Mutations in an antibody Fv directed at a STAS/SEC14 domain-containing protein

Target, a STAS/SEC14 domain-containing protein from Gammaproteobacteria: MQTLEGESMFTVKQVGDNRLEVHLIGSVNRSEMDTALDVLIRASETMEQGTMLYIVKDFAVPELPALVSEIAKIPALLRAMHSFERIAVVADEAWVRKVSEIKGALMPSLEIKAFTPAEVEIAEQWLDALPIAS

Starting Fv: VH: EVQLVESGGGLVQPGKSLKLSCEASGFKRKGGNKHWVRQAPGRGLESVAYISKDGSTKKYADAVKGRFTVSRDNAKNLLFLQMNILKSEDTAMYYCARPQGLKMYWGQGTMVTVSS VL: DIQMTQSPSSLPASLGDRVTINCQASQDIGVNLNWYQQKPGKAPKLLIYYAIYLADGVPSRFSGSGSGRDSSFTISSLESEDIGSYYCQQFKSLLPTFGPGTKLEIK

Structure prediction before any mutation:
């Protein structure tokens, strides 16, 4: 019996050498947000030419303490983006529009692209298409 | 794939010197923070030295301070451990290790035996 | 320096047992903790990173928990291939430190 439905989580997982998979599912409390952001920041410090698959599902407005934790970590998160060349965001249509508003404003060398849940395999193919520098 | 390969181990007499090397391959960047970790026969793991990716920061275990020097050549993707004034308690398998993201990569180790 | 301790130092167990190994740090390390398995004559193998995340290719019977000063590592149902030594390692400091290890043996 699968019990994955209805769970709330914010997790960071590494797949292979250069891919992080981040899941943001449901509403996230302060402890979950703080842990996952710290892991993401720390992993990014040693990541090389990384890619990220960021999956957003059933997102609810974060608890106020979780929002405060996120704000305090913004400078470190911006530095962490230097370790990535592509970020694919899999989310509903409203989130796709929000992602489109922020791409390119932070780092010209970083590509951020949004995909619907039906397009997850296309997102993965786009991340895998990144050429390896010799 | 990514690899770390240590070399330079062997049998040496107390008071002598030995230089270990670690060659990294398959990594997208030639840098990276790096570590030397050792394990004496039948004993646990012990961190020996750390060097930052640009070489600007180095740290050593107390047991080796003043005797061991870590260095790197990023153009050749090499890590070194210069071991001076070797003692019998330095007898161990020496591993190099490199963090990358959530992972830590390890070499296979090179054996150093310090014996009369 | 951050000192690490582990308990127990030796753990005889039977196949199918639930096994728990504990690790304590001398100060708060948050989630900056790894768990390694080591077979005789082999390099350490990373099992758990950041206290709770399972490394690639590691069976789901392995898990980790805890943060701060106290962490634990669990094998839900011991298999014969799980024999070996287990180490926690803090990496909050630039020079990480390892726990003394736990030898896991079949009774």
């Amino acid at each position: 019996m699968q019990t994955l439905e209805g769970e709330s989580m914010f997790t960071v997982k590494q797949v292979g050498d250069n891919r992080l998979e981040v899941h943001l599912i449901g509403s996230v409390n302060r402890s979950e947000m703080d842990t996952a952001l710290d892991v993401l920041i720390r992993a990014s410090e040693t990541m090389e030419q990384g890619t990220m698959l960021y999956i957003v599902k059933d997102f609810a407005v974060p608890e106020l303490p979780a929002l405060v934790s996120e704000i305090a970590k913004i400078p470190a998160l911006l530095r962490a983006m230097h370790s990535f060349e592509r970020i694919a965001v899999v989310a509903d249509e409203a989130w796709v529009r929000k992602v489109s508003e922020i791409k390119g404003a932070l780092m010209p060398s970083l590509e951020i692209k949004a995909f619907t849940p039906a397009e997850v395999e296309i997102a993965e193919q786009w991340l895998d298409a990144l050429p390896i520098a010799s | 794939e990514v690899q770390l390969v240590e070399s330079g181990g062997g049998l040496v007499q107390p008071g002598k010197s030995l230089k270990l090397s670690c060659e990294a391959s398959g990594f997208k960047r030639k840098g990276g923070n790096k570590h030397w970790v050792r394990q004496a026969p039948g004993r646990g793991l012990e961190s020996v030295a750390y060097i930052s990716k640009d070489g600007s920061t180095k740290k050593y275990a107390d047991a080796v301070k003043g005797r061991f020097t870590v260095s790197r050549d990023n153009a050749k993707n090499l890590l070194f451990l210069q071991m001076n004034i070797l003692k019998s308690e330095d007898t161990a398998m020496y591993y190099c290790a490199r963090p990358q993201g959530l992972k830590m990569y390890w070499g296979q180790g090179t054996m150093v035996t310090v014996s009369s | 320096d951050i000192q690490m301790t582990q308990s127990p130092s030796s753990l005889p167990a039977s196949l199918g047992d639930r096994v728990t190994i504990n690790c304590q740090a001398s100060q708060d390390i948050g989630v900056n903790l790894n768990w390694y398995q080591q077979k005789p004559g082999k390099a350490p193998k990373l099992l758990i990173y950041y206290a709770i995340y399972l490394a690639d290719g590691v069976p789901s019977r392995f898990s980790g928990s805890g943060s701060g000063r106290d962490s634990s590592f669990t094998i839900s149902s011991l298999e014969s291939e799980d024999i070996g030594s287990y180490y926690c390692q803090q990496f909050k400091s630039l020079l990480p430190t390892f726990g003394p290890g736990t030898k896991l043996e079949i009774k």

The site comprises a strand and loop (Gln14 to Asn18), one face of a helix (Thr35 to Thr46) and the following loop (Met47 to Gln49). Antibody residues carry the prefix HC (heavy chain) or LC (light chain) and are numbered sequentially along each chain; unprefixed residues belong to the target. Initially, HC CDR3 spans the strand and the end of the helix, while the LC meets Val39 and Arg42. All structures and effects reported here come from computational prediction, and none is measured.

1. Where LC Tyr50Asn is introduced, predicted affinity is preserved. The CDR2 tyrosine packs against Val39 and Arg42, whereas the smaller asparagine reaches only Val39. The ring appears dispensable, but the mutation is not carried forward.

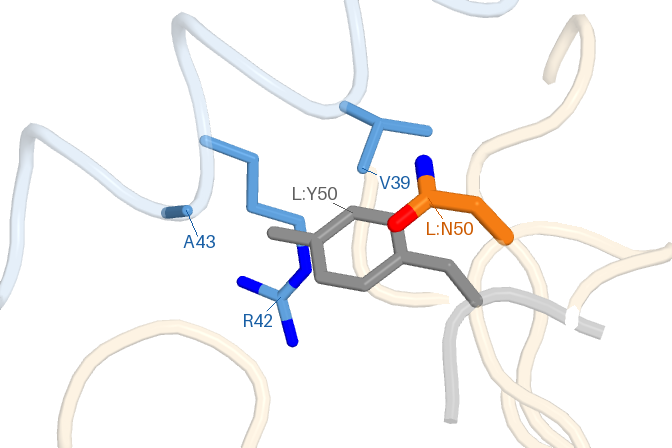
LC Tyr50Asn beside Val39, Arg42 and Ala43, with the old side chain gray, the new one orange and target residues blue. The close-ups each come from a single predicted structure, whose polar contacts are dashed; a bond that most other predictions lack is treated as absent in the text.

2. Combining HC Pro99Leu, LC Tyr50Leu and LC Tyr53Arg seems to hurt predicted binding severely, and the mutant is dropped. In the parent sequence, HC Pro99 rests on Thr46 and both tyrosines cover Val39. The mutant cannot be placed reliably. Loss of the proline's rigidity or a new positive charge near Arg42 could contribute, but neither is tested separately.

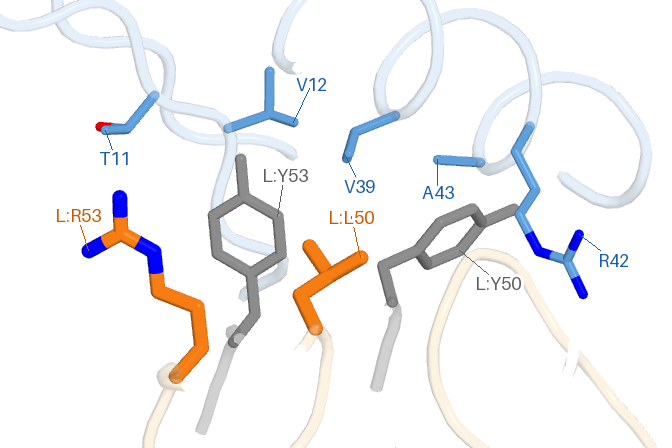
LC Tyr53Arg and LC Tyr50Leu, shown with Val12, Val39, Arg42 and Ala43.

3. Against the parent sequence, the HC Phe27Tyr mutant wins on predicted affinity and becomes the new parent. This CDR1 position has no steady target contact as phenylalanine and only grazes Ile132 as tyrosine. Elsewhere, HC Gln100 gives up a hydrogen bond to Asn18, gains one to the Glu48 backbone, and packs against Asp17 and Met47. Any benefit is therefore probably indirect.

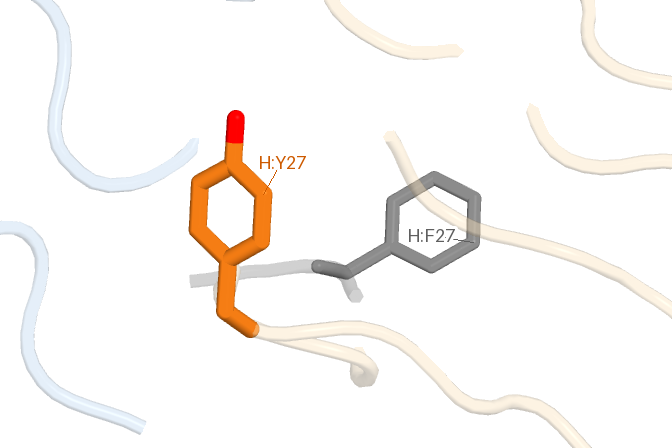
HC Phe27Tyr, with the old binder superposed on the new pose and no target residue near enough to draw.

4. Taken alone, LC Tyr50Arg is predicted to bind less tightly than the parent sequence and is discarded. The arginine retains contact with Val39 but not Arg42, which plausibly repels it, a penalty that neutral asparagine would avoid. HC Arg98 also switches its salt bridge from Glu48 to Asp17, and HC Gly101 loses its backbone-to-backbone hydrogen bond with Thr46.

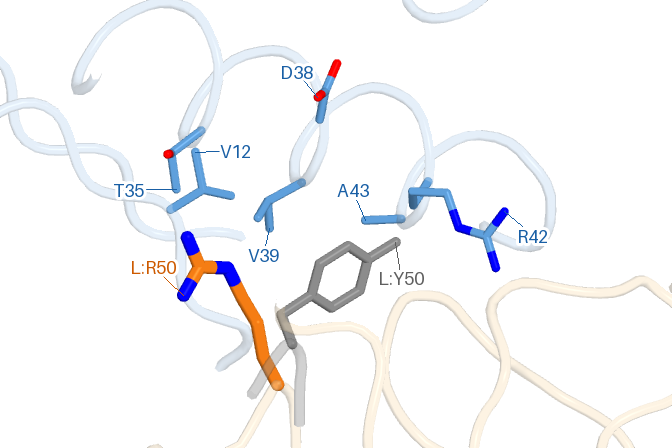
LC Tyr50Arg, shown with Thr35, Asp38, Val39 and Arg42.

5. With HC Lys30Arg, modelled affinity holds steady, and the parent sequence stands. Both side chains are long and positive, and neither does more than brush Glu48.

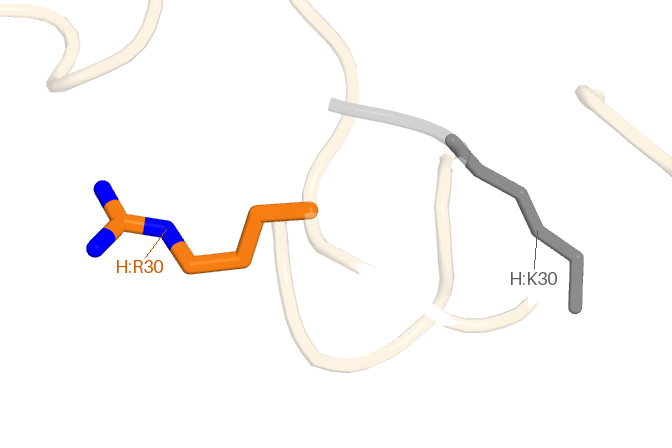
HC Lys30Arg, with the old binder superposed on the new pose and no target residue within drawing range.

6. The combination of HC Arg29Tyr, HC Gln100Asp and LC Phe91Arg appears highly damaging to predicted binding and is not kept. No dependable pose emerges. In the parent sequence, HC Arg29 lies against Glu48, HC Gln100 hydrogen-bonds to Gln14, Asp17 and Glu48, and LC Phe91 packs on Arg42. The mutations would put an acid between Asp17 and Glu48 and a base beside Arg42, so repulsion is a reasonable explanation, though no single mutation can be blamed.

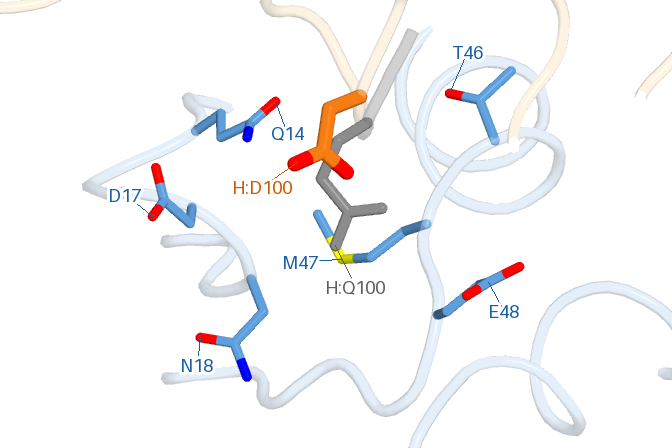
HC Gln100Asp, shown with Gln14, Asp17, Met47 and Glu48.

7. The LC Val31Trp, LC Asn32Gln double mutant ties with the parent sequence on computed affinity and is set aside. Both CDR1 positions previously make only marginal contact. The bulky tryptophan now packs on Thr35 and the longer glutamine hydrogen-bonds to Arg42, but HC Leu102 loses its packing against Gln14, which may offset these gains.

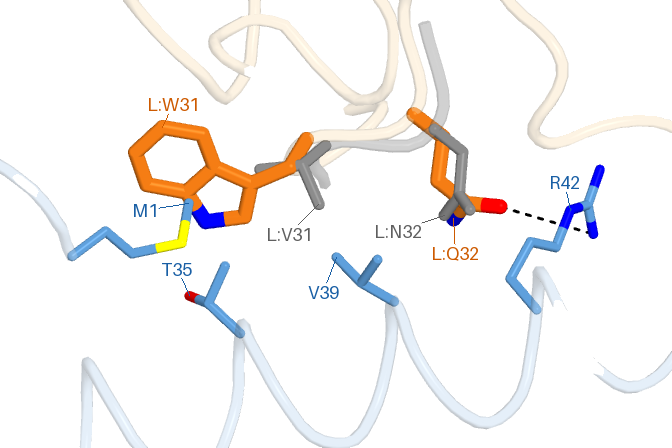
LC Val31Trp and LC Asn32Gln, shown with Thr35, Val39 and Arg42.

8. Taken together, HC Arg29Ile, HC Gly101Ala and HC Leu102Glu are expected to bind far less tightly than the parent sequence, which is retained. The mutant's pose is too uncertain to interpret. In the parent, HC Arg29 contacts Glu48, HC Gly101 hydrogen-bonds through its backbone to Thr46, and HC Leu102 packs among Gln14, Val39 and Ala43. A methyl group could crowd the close approach to Thr46, and a carboxylate would suit the largely nonpolar leucine site poorly. Their separate effects are unknown.

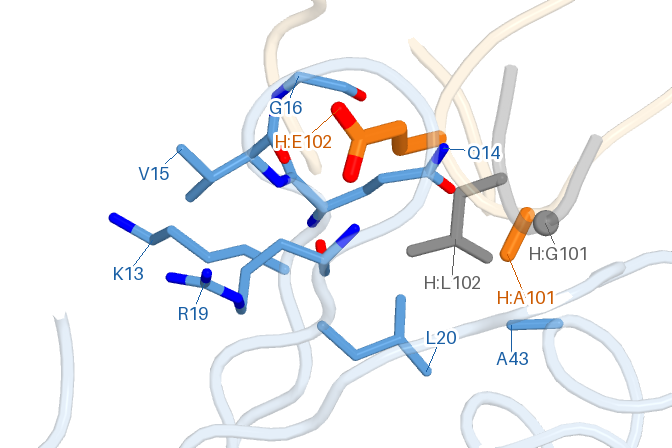
HC Leu102Glu and HC Gly101Ala near Gln14, Val15, Gly16 and Ala43, with the mutant superposed on the earlier design's pose.

9. Where HC Lys103Arg, LC Tyr50Asn and LC Phe91Asp are made together, predicted affinity climbs, and this mutant becomes the parent sequence. The pose shifts. Two aromatic contacts with Arg42 give way to a salt bridge from LC Asp91 and a hydrogen bond from LC Asn50, and LC Asn34 adds another hydrogen bond. HC Arg103 packs on Gln14 and Gly16, bonding to the backbone of Gln14 where the lysine bonded to that of Gly16. HC Lys53 replaces HC Arg98 as the salt-bridge partner of Glu48. The polar network around Arg42 is a plausible source of the gain, but the credit belongs to the set; LC Tyr50Asn alone was neutral in mutant 1.

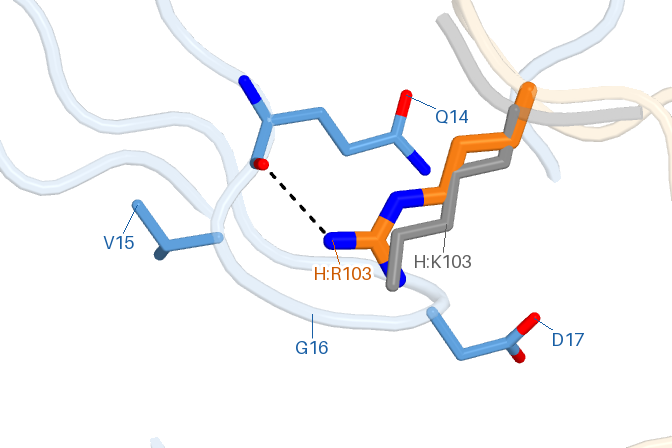
HC Lys103Arg, shown with Gln14, Val15, Gly16 and Asp17.

10. Pairing HC Lys30Arg with LC Asn32Arg seems to help predicted binding, and both are carried forward. HC Lys30 grazes Gln49, while its replacement has no steady contact. LC position 32, out of contact in the parent sequence, now forms a salt bridge with Glu45, despite lying close to the like-charged Arg42. HC Tyr105 also gains packing on Asp17. Since HC Lys30Arg was neutral in an earlier background, the new salt bridge is the likelier cause.

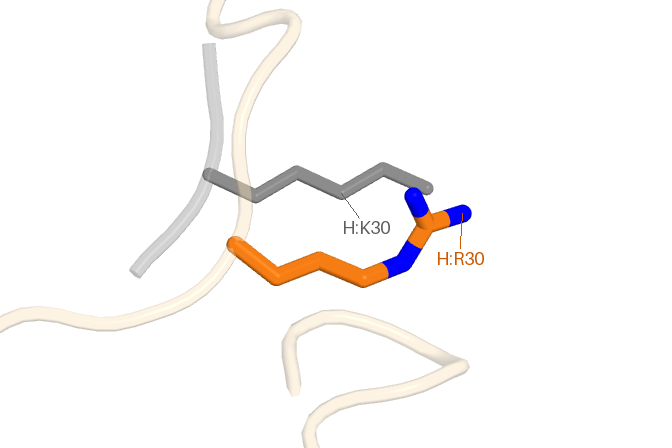
HC Lys30Arg, with no target residue close enough to be drawn.

11. Relative to the parent sequence, HC Asn33Asp is level on predicted affinity and is not adopted. Neither residue steadily contacts the target, so the added charge has no evident partner there.

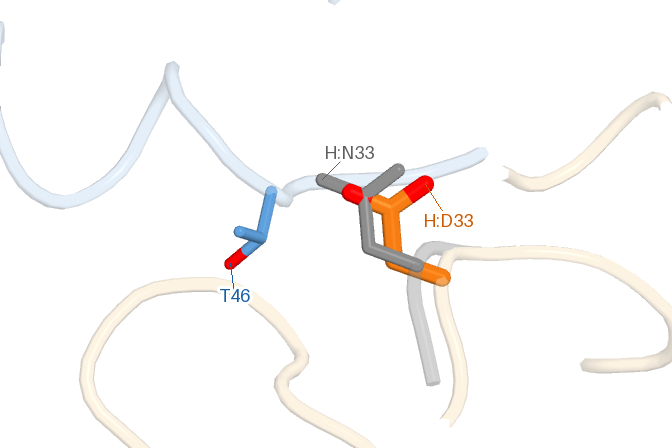
HC Asn33Asp, shown with Thr46.

12. The mutant carrying HC Asn33Asp and HC Lys34Met is expected to bind about as tightly as the parent sequence, which remains in place. Neither position engages the target before or after. HC Gly101 regains a backbone bond with Thr46 and HC Arg103 forms a salt bridge with Asp17, while HC Gln100 loses its hold on Met47 and Glu48. These changes may cancel.

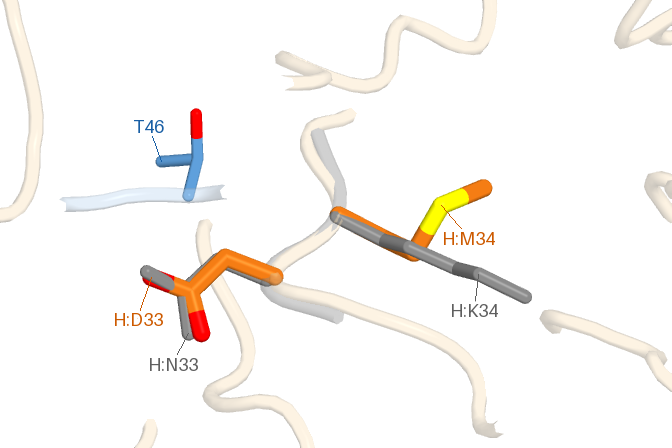
HC Asn33Asp and HC Lys34Met, shown with Thr46.

13. When HC Arg29Thr is introduced, computed affinity is essentially unchanged, and the mutation is left out. The arginine only skims Gln49, whereas the compact threonine packs against Asn18, Glu48 and Gln49. Asp17 gains a salt bridge with HC Arg103 but loses packing from HC Gln100 and HC Tyr105. A positive charge at HC position 29 thus seems unnecessary in this pose.

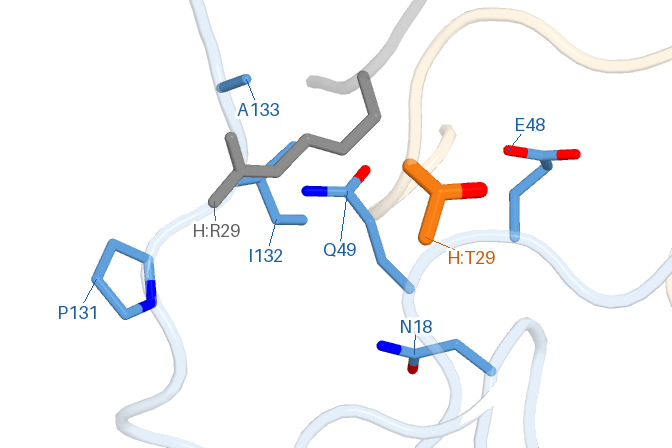
HC Arg29Thr, shown with Asn18, Glu48, Gln49 and Ile132.

14. HC Tyr27Phe with LC Val31Asn seems to do little to predicted binding, and neither is retained. Either ring only grazes Asp17, and the asparagine makes a faint new contact with Asp38. HC Gln100 again releases Met47 and Glu48 as HC Arg103 pairs with Asp17. Reversing mutation 3 carries no clear cost here, so the hydroxyl's benefit may depend on the background or be masked by the second mutation.

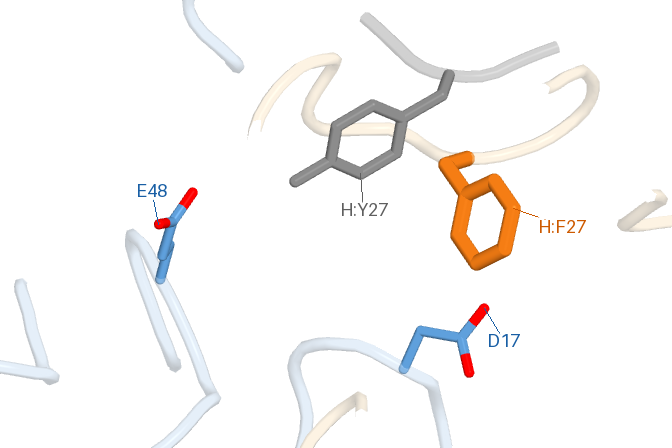
HC Tyr27Phe, shown with Asp17 and Glu48.

15. Compared with the parent sequence, the LC Gly30Ser, LC Lys92Tyr, LC Leu94Ser mutant ties on modelled affinity and is not taken up. All three positions lack steady target contact in both forms, which probably explains their tolerance.

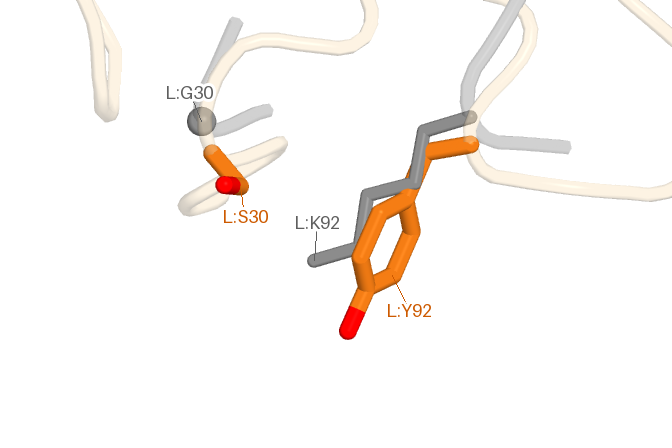
LC Gly30Ser and LC Lys92Tyr, with no target residue near enough to appear.

The best design is mutant 10, which has a confidently modelled interface and is predicted to bind far better than the starting Fv. It carries HC Phe27Tyr, HC Lys30Arg, HC Lys103Arg, LC Asn32Arg, LC Tyr50Asn and LC Phe91Asp.

Final Fv: VH: EVQLVESGGGLVQPGKSLKLSCEASGYKRRGGNKHWVRQAPGRGLESVAYISKDGSTKKYADAVKGRFTVSRDNAKNLLFLQMNILKSEDTAMYYCARPQGLRMYWGQGTMVTVSS VL: DIQMTQSPSSLPASLGDRVTINCQASQDIGVRLNWYQQKPGKAPKLLIYNAIYLADGVPSRFSGSGSGRDSSFTISSLESEDIGSYYCQQDKSLLPTFGPGTKLEIK

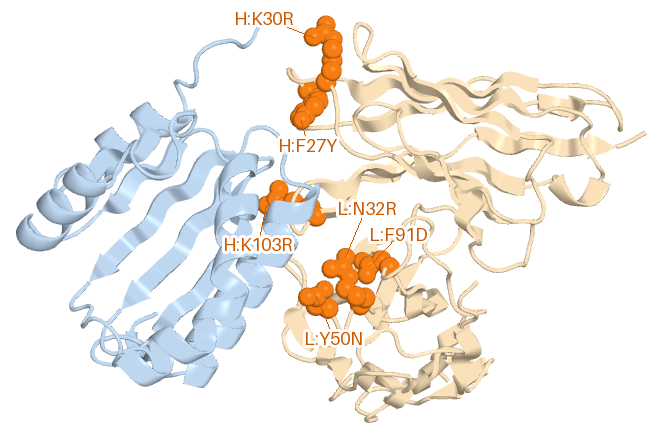
The final complex, with the target pale blue, the binder pale orange and side chains that differ from the start as orange spheres.

The predictions favor a binder that surrounds Arg42 with an acid and neutral hydrogen-bonding groups (LC Asp91, LC Asn50, LC Asn34) and offers positive partners to Glu45 (LC Arg32) and Glu48 (HC Lys53). LC Tyr53 supplies aromatic packing on Thr35 and Val39. HC CDR3 carries the other half of the interface: HC Pro99 and the small HC Gly101 against Thr46, neutral polar HC Gln100 between Asp17 and Glu48, hydrophobic HC Leu102 against Val39 and Ala43, HC Arg103 along the strand, and HC Tyr105 at Asp17.

The predictions disfavor positive charge aimed at Arg42 without an acid to pair with, most clearly at LC position 50. They also argue for conserving HC positions 99 to 102, since every mutant altered there fares much worse, although each carries other mutations too. Substitutions at the rim are mostly neutral, even when they add contacts.